Engineer: The starting design is an 87-residue minibinder against a PIN domain nuclease from Pseudomonadota.

Target: MDMRYVPDTNALIYLLDNRLAQPFPPGQYGYSVITEIELLSWPKMQPQTEGHCRDLLATMHRIELDAPIRETTITLRREHRLKLPDALIAACAIHFDAILLTNDQRLSNIPDLHCQPLELKSA

Starting binder: MKSARELYELIMNNENYYEENEEEVRRLAERYAEEAIEELEEEGSEEAERMKKAIKFAQRGAHEDKQGMAQLLSPLVSYELAKEEEQ

Computed backbone of the complex, before any changes:
Amino acid sequence: MDMRYVPDTNALIYLLDNRLAQPFPPGQYGYSVITEIELLSWPKMQPQTEGHCRDLLATMHRIELDAPIRETTITLRREHRLKLPDALIAACAIHFDAILLTNDQRLSNIPDLHCQPLELKSA
Amino acid sequence: MKSARELYELIMNNENYYEENEEEVRRLAERYAEEAIEELEEEGSEEAERMKKAIKFAQRGAHEDKQGMAQLLSPLVSYELAKEEEQ
């Protein structure tokens, strides 16, 4: 598998809410189980919206939290004081040498992590 | 005849291209989507199934505006690139 991109939870929300000025770029996609949990546990989730979220996730590879990813997560938390969900998603992207689609500027300072910001439509 | 990649780049890099060529862009994108879905169904791998689902997901909004069309063209470009890598 040649995974190119890992979106964070907000990136998926922006896509589903039609808030992106540009589409997700061409390439292969993966998502972390943490992103799945955060997305599907959103308060006030409507049944139709849940179906759309599951359909979107079905277009991507589900990344399991195996030992290498867990070890990288531990290191990221120690060295960069990341909250657990952020550290897990960053570790997933690092593991696959993929680009993390995120607007969180705190993550752009992690040396082994390649981040790409998302342009949003004008309010 | 323009490929999905060429259409994608024209739409993304030229502000008025979609509005000036909407009927042709929509026709070609739909044709490429139908062809890709048939080819991916025959392949049947997990990766092919995910790519097929990405194209079908994007088809839902493709006719609404330029952004919806770009969202459909993106997975079609992914498929073209994947096919080029197979030699």

How does it sit?

Analyst: Binder helix 4 follows a proline-rich target loop. Its A70, Q71 and V77, with Y8 and M12 from helix 1, cover the target's Q22, P23 and P26, while its Q67, S74 and S78 hydrogen-bond to the loop's backbone. On binder helix 3, R50, K53, A54 and F57 lie along the target's D55 to H61 stretch, and R60 forms a salt bridge with D55. All structures and binding effects here are computed, not measured.

Engineer: What does K53L+S74T do in the first round?

Analyst: The pair is predicted to weaken binding. Leucine at binder position 53 rests on the target's A58, as lysine does. Threonine at 74 leans on the target's P26 but loses serine's hydrogen bond to the F24 backbone. That loss is a plausible cause, though the swaps come together. The start remains the working design.

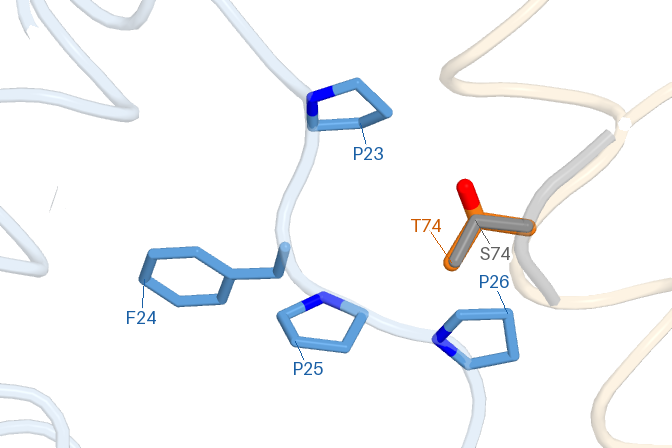
S74T beside target P23, F24, P25 and P26, with the old side chain gray, the new one orange and target residues blue. Here and below, any dashes link polar atoms that lie close in one sampled model; the description keeps to bonds found in a majority of the models.

Engineer: What about S74F+S78M?

Analyst: This is predicted to diminish binding sharply, and no reliable bound arrangement emerges. The binder's serines hydrogen-bond to the target backbone at F24 and G27. Both replacements lack a hydroxyl and need more room, so they may push helix 4 off the loop.

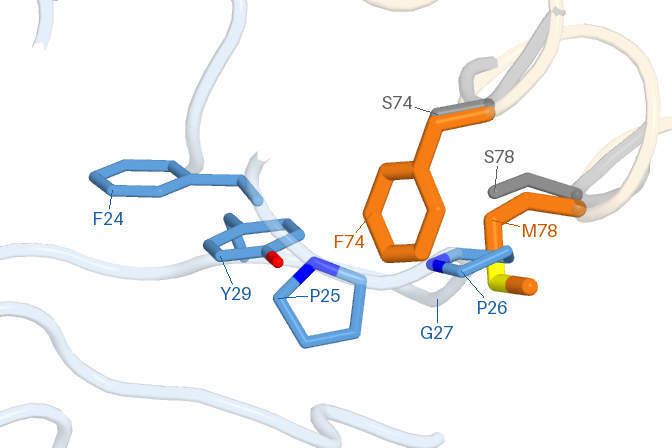
S74F+S78M, overlaid on the earlier design's pose, with target F24 to G27 and Y29.

Engineer: And G68A, in helix 4?

Analyst: G68A is predicted to strengthen binding and enters the working design. Glycine has no steady target contact, and alanine only grazes the target's N18. Elsewhere, binder E47 and E64 gain hydrogen bonds to target Q28 and N18, and binder F57 reaches target L15. Alanine favors a helix more than glycine does, so it may steady the binder's fit.

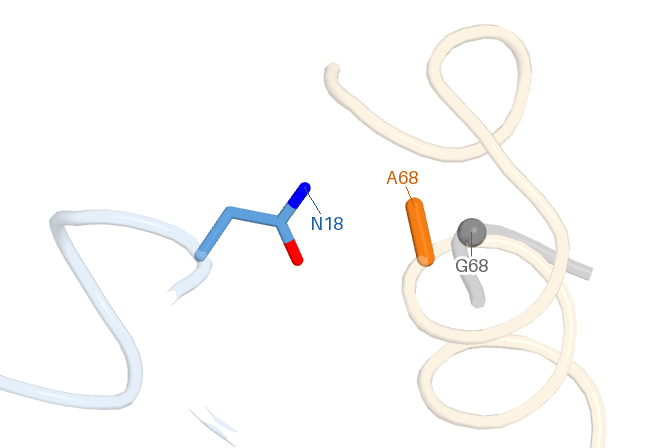
G68A with target N18.

Engineer: How does Q71E fare on that background?

Analyst: It is predicted to weaken binding greatly. The binder's glutamine sits against target L15 and P23, whereas glutamate merely brushes N18 and P23. Binder F57 also loses L15, E64 its bond to N18, and D65 its salt bridge with K121, despite gains at Q67 and S78. A charge is probably costly beside these nonpolar target residues.

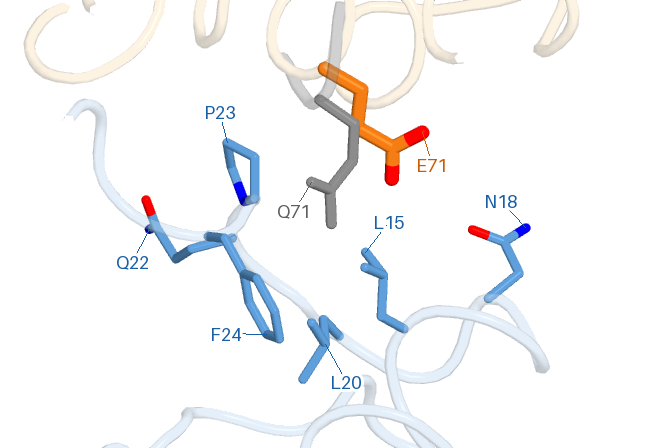
Q71E among target L15, N18, L20, Q22, P23 and F24.

Engineer: What happens with E47D, in helix 3?

Analyst: Predicted binding is essentially unchanged, and E47 stays. The shorter aspartate loses the hydrogen bond to target Q28, while binder F57 picks up target T59. The Q28 bond appears dispensable.

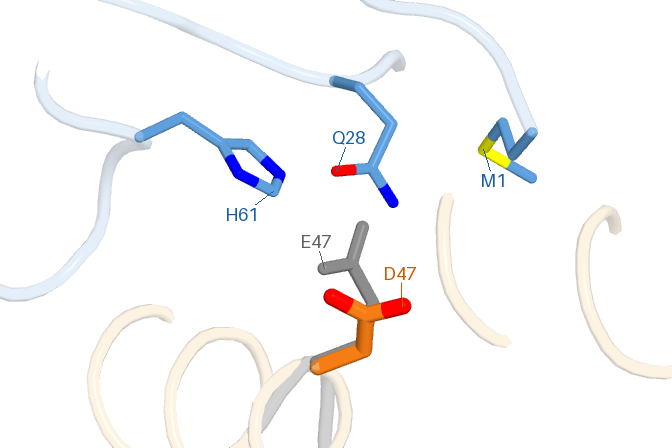
E47D near target M1, Q28 and H61.

Engineer: And R50N+A54V, along the same helix?

Analyst: Together they are predicted to diminish binding severely, leaving no trustworthy placement of the binder. Its R50 stretches across target T59, M60 and H61, and its A54 sits against T59. Asparagine may be too short and branched valine too bulky, but this round cannot separate the two.

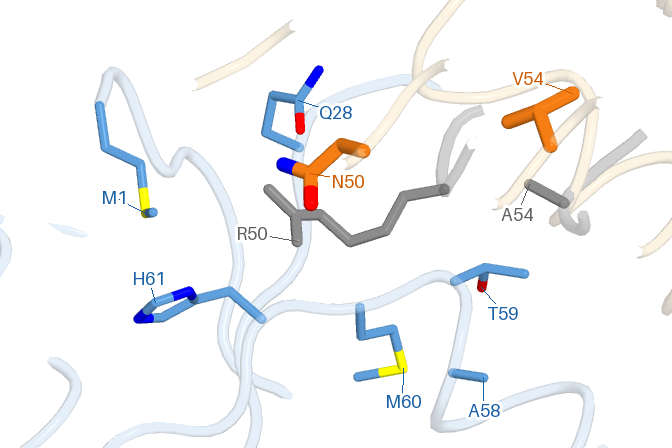
R50N+A54V with target Q28 and A58 to H61.

Engineer: What does A82L do, further down helix 4?

Analyst: It is predicted to boost binding, so the working design now carries G68A+A82L. Neither residue holds a contact with the target, and binder F57 even loses target L15, so the contacts do not explain the gain. Leucine might improve the binder's internal packing.

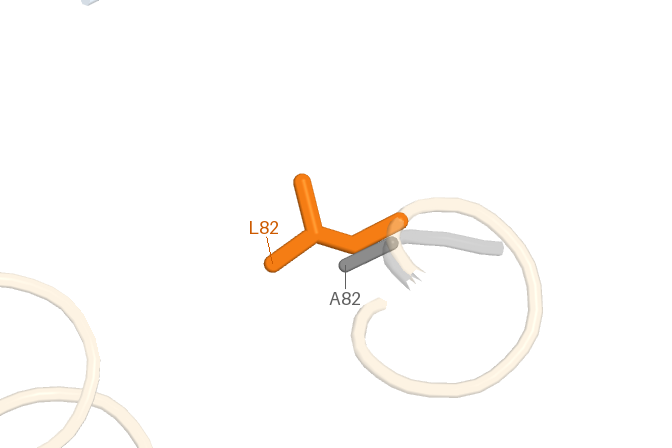
A82L, with no target residue near enough to show.

Engineer: How about D65L, in the loop before helix 4?

Analyst: That swap is predicted to weaken binding drastically, and the complex has no dependable pose. The binder's aspartate hydrogen-bonds to target N18 and pairs with the positive K121. Leucine can do neither, which suggests this spot needs a polar, probably acidic, partner.

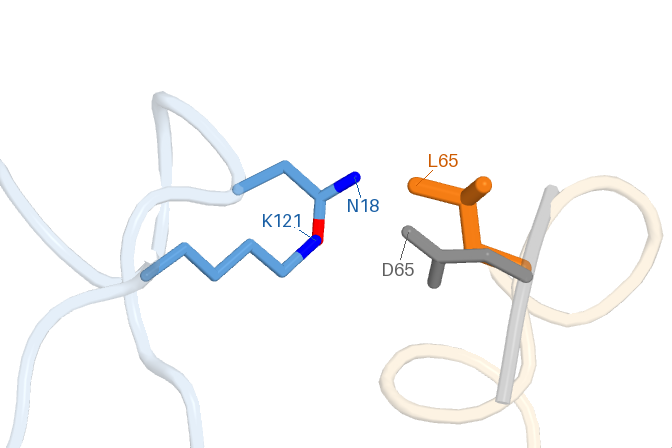
D65L with target N18 and K121.

Engineer: What comes of E64K+Q67A, on either side of it?

Analyst: The pair is predicted to strengthen binding, and both swaps are carried forward. Their own contacts get lighter. Binder E64 hydrogen-bonds to target N18, which lysine only skims. Binder Q67 by now rests on target A21 and K121, and alanine just brushes those and L20. Meanwhile, binder S74 gains a hydrogen bond to the target's P25 backbone. Helix 4 may settle better against the loop, but neither swap can be credited alone.

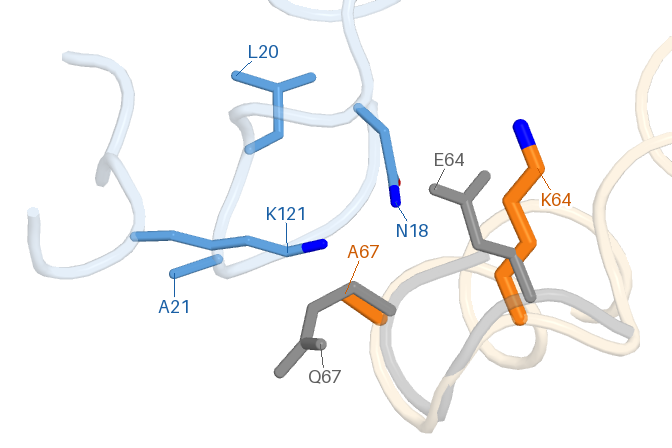
E64K+Q67A near target N18, L20, A21 and K121.

Engineer: Does E47D behave differently in this working design?

Analyst: Again it leaves predicted binding about level. Aspartate gives up the bond to target Q28 as before, further evidence that the bond matters little. E47 stays.

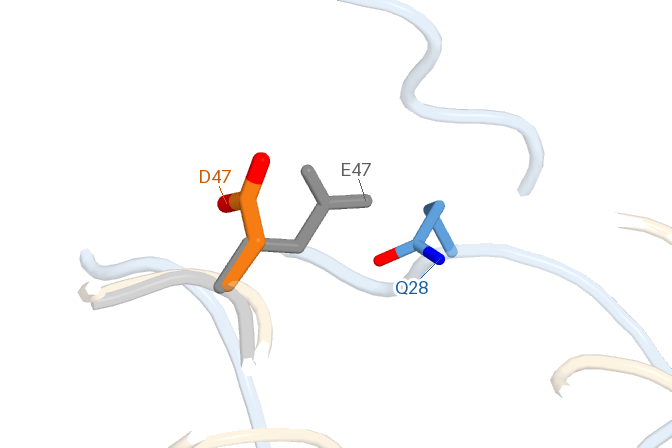
E47D with target Q28.

Engineer: What about E22R+E49L?

Analyst: No real change in binding is predicted, and neither is kept. These positions, in binder helices 2 and 3, have no lasting target contact before or after, which probably explains why reversing one charge and removing another matters so little.

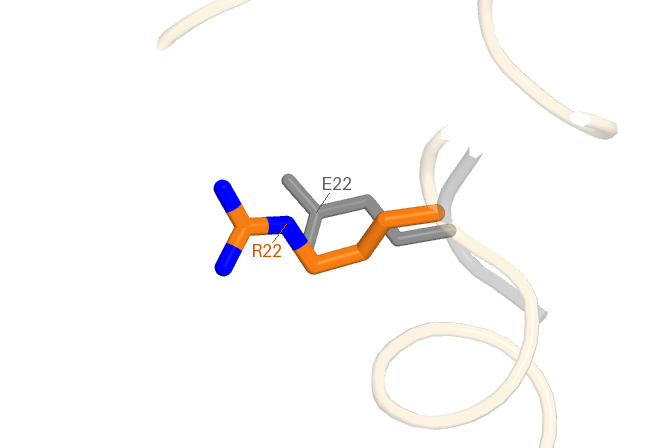
E22R, with no target residue close enough to draw.

Engineer: And E19D+K53A?

Analyst: Binding is predicted to hold steady, and the working design stands. Binder position 19 is off the interface with either acid. K53 lies on target A58 and T59, and alanine retains only T59, so the long lysine seems unnecessary.

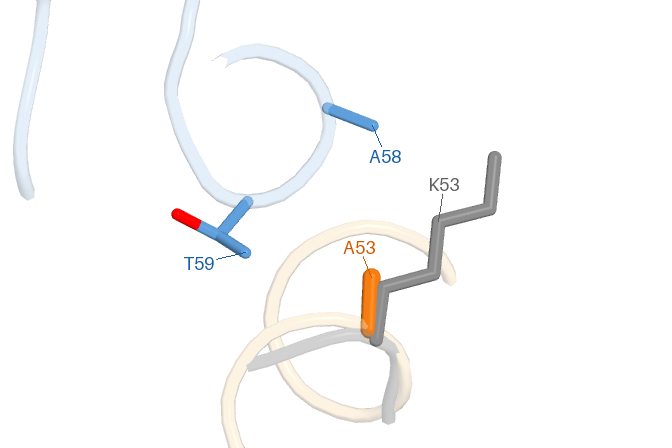
K53A with target A58 and T59.

Engineer: What does E49L do alone?

Analyst: It makes no appreciable difference to predicted binding and is left out. Neither side chain engages the target, and a hydrophobic residue presumably helps little without a surface to cover.

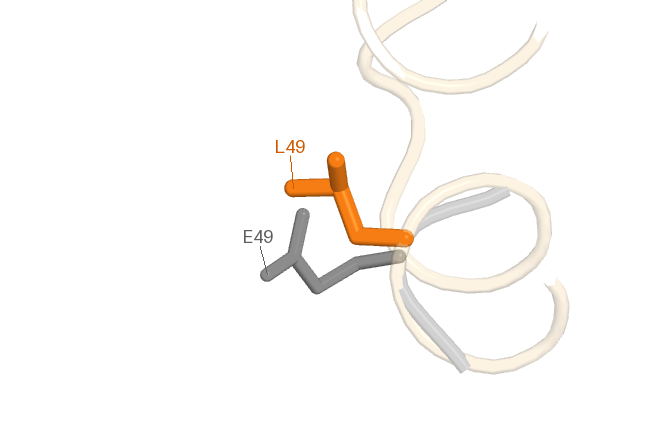
E49L, with no target residue within drawing range.

Engineer: How does F57Y+S74G turn out?

Analyst: This pair is predicted to diminish binding heavily. Binder F57 now nestles among target L15, H52, D55, L56 and T59, and tyrosine loses L15 and H52, perhaps because its hydroxyl fits poorly in a partly hydrophobic site. Glycine at 74 forfeits the hydrogen bonds to the target's F24 and P25 backbone and hardly reaches P26. Either change could be responsible.

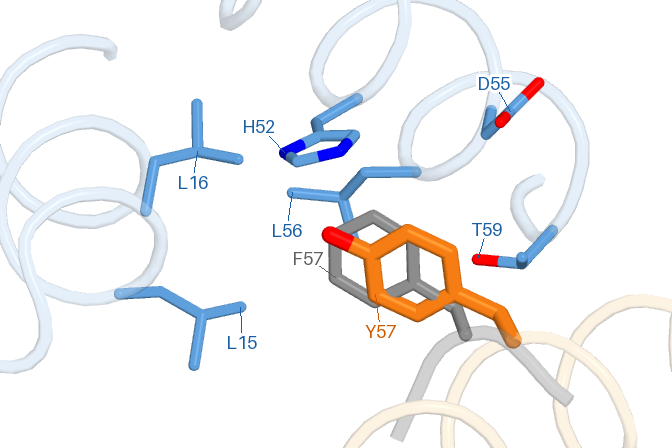
F57Y among target L15, L16, H52, D55, L56 and T59.

Engineer: What about M51L, in helix 3?

Analyst: Predicted binding stays much the same, so M51 remains. Methionine only grazes target Q28, and leucine has no steady contact, so there seems little to lose.

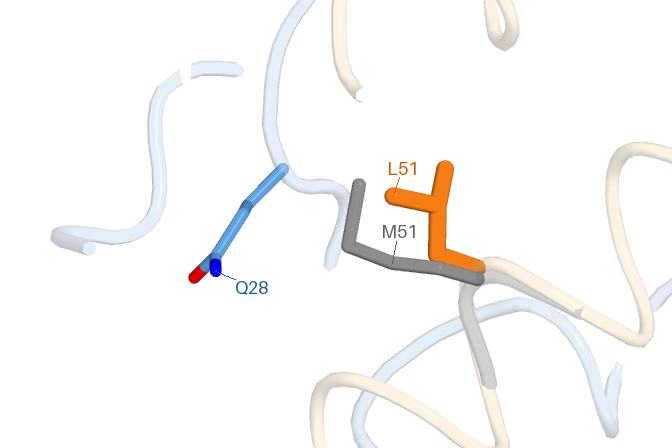
M51L with target Q28.

Engineer: And E47K+F57Y?

Analyst: The combination is predicted to weaken binding substantially. Lysine rests on target Q28 without the hydrogen bond, and tyrosine keeps D55 and L56 but loses L15, H52 and T59. Binder E85 also comes near the target's like-charged D2. Tyrosine is the likelier cause, since it appears in another large drop and E47D loses the Q28 bond harmlessly, but it is never tested alone.

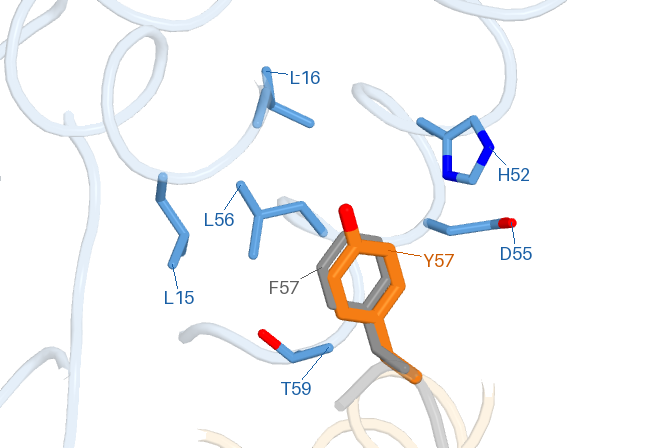
F57Y with target L15, L16, H52, D55, L56 and T59.

Engineer: What does E47Q+K53R do?

Analyst: It is predicted to diminish binding. Glutamine preserves the bond to target Q28, and arginine keeps A58 and T59 while adding a hydrogen bond to the A58 backbone. These contacts do not account for the decline, and an extra hydrogen bond evidently guarantees nothing.

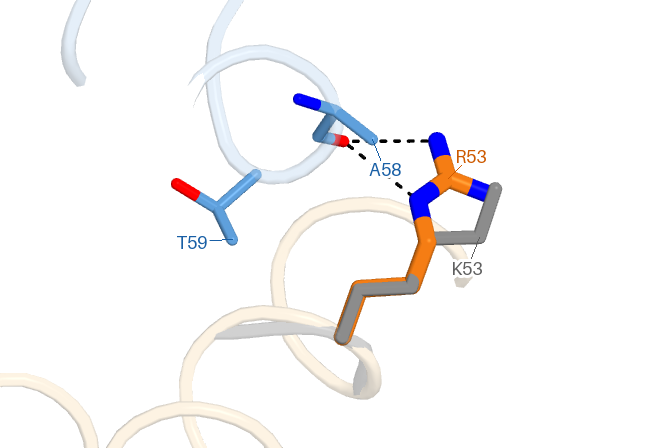
K53R with target A58 and T59.

Engineer: And S78L?

Analyst: Its predicted effect on binding is neutral, and S78 stays. Leucine trades serine's backbone hydrogen bond for packing against the same target residue, G27. Since binder position 78 accepts bulk, S74F becomes the stronger suspect in the S74F+S78M round.

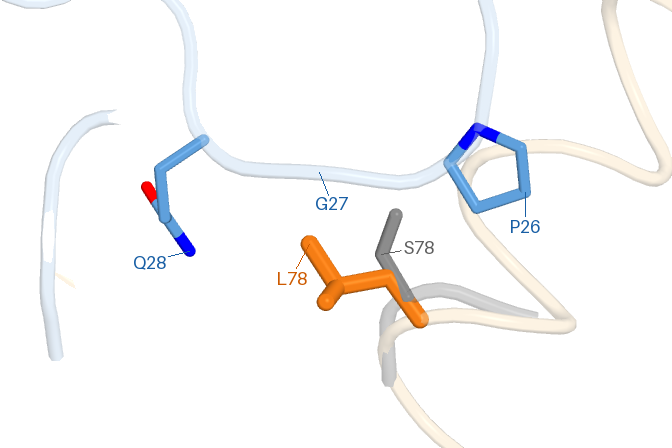
S78L beside target P26, G27 and Q28.

Engineer: Which design comes out best overall?

Analyst: The one carrying E64K+Q67A+G68A+A82L. It is predicted to bind far more strongly than the start, with a confidently modelled interface.

Final binder: MKSARELYELIMNNENYYEENEEEVRRLAERYAEEAIEELEEEGSEEAERMKKAIKFAQRGAHKDKAAMAQLLSPLVSYELLKEEEQ

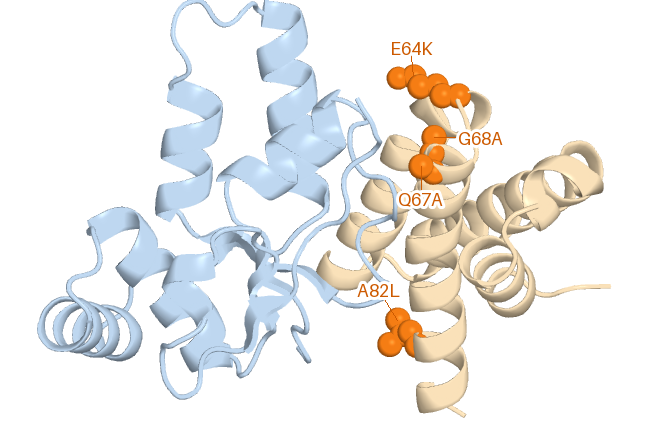
The final complex, with the target pale blue, the binder pale orange and side chains that differ from the start as orange spheres.

Engineer: So what does this target want from a binder?

Analyst: The predictions favor close coverage of the target's P23 to G27 loop. Binder Y8, M12, A70 and V77 pack on its prolines, though none is varied here. Position 71 favors neutral glutamine over glutamate, and 74 favors a small serine that hydrogen-bonds to the backbone. Every pair replacing that serine fares worse.

Against the neighboring target helices, the predictions favor phenylalanine at binder position 57, long R50 and small A54, all on evidence from paired swaps. Binder R60 and D65 supply opposite charges for target D55 and K121. Near the target's N18 to A21, alanine at binder position 68 helps, as do K64 and A67 together, and L82 helps without a steady contact.

There is latitude for D47, L49, L51, A53 and L78 in the binder. The things to avoid are a negative charge at 71, a hydrophobic residue in place of D65 and, less certainly, tyrosine at 57 or any departure from R50, A54 and S74.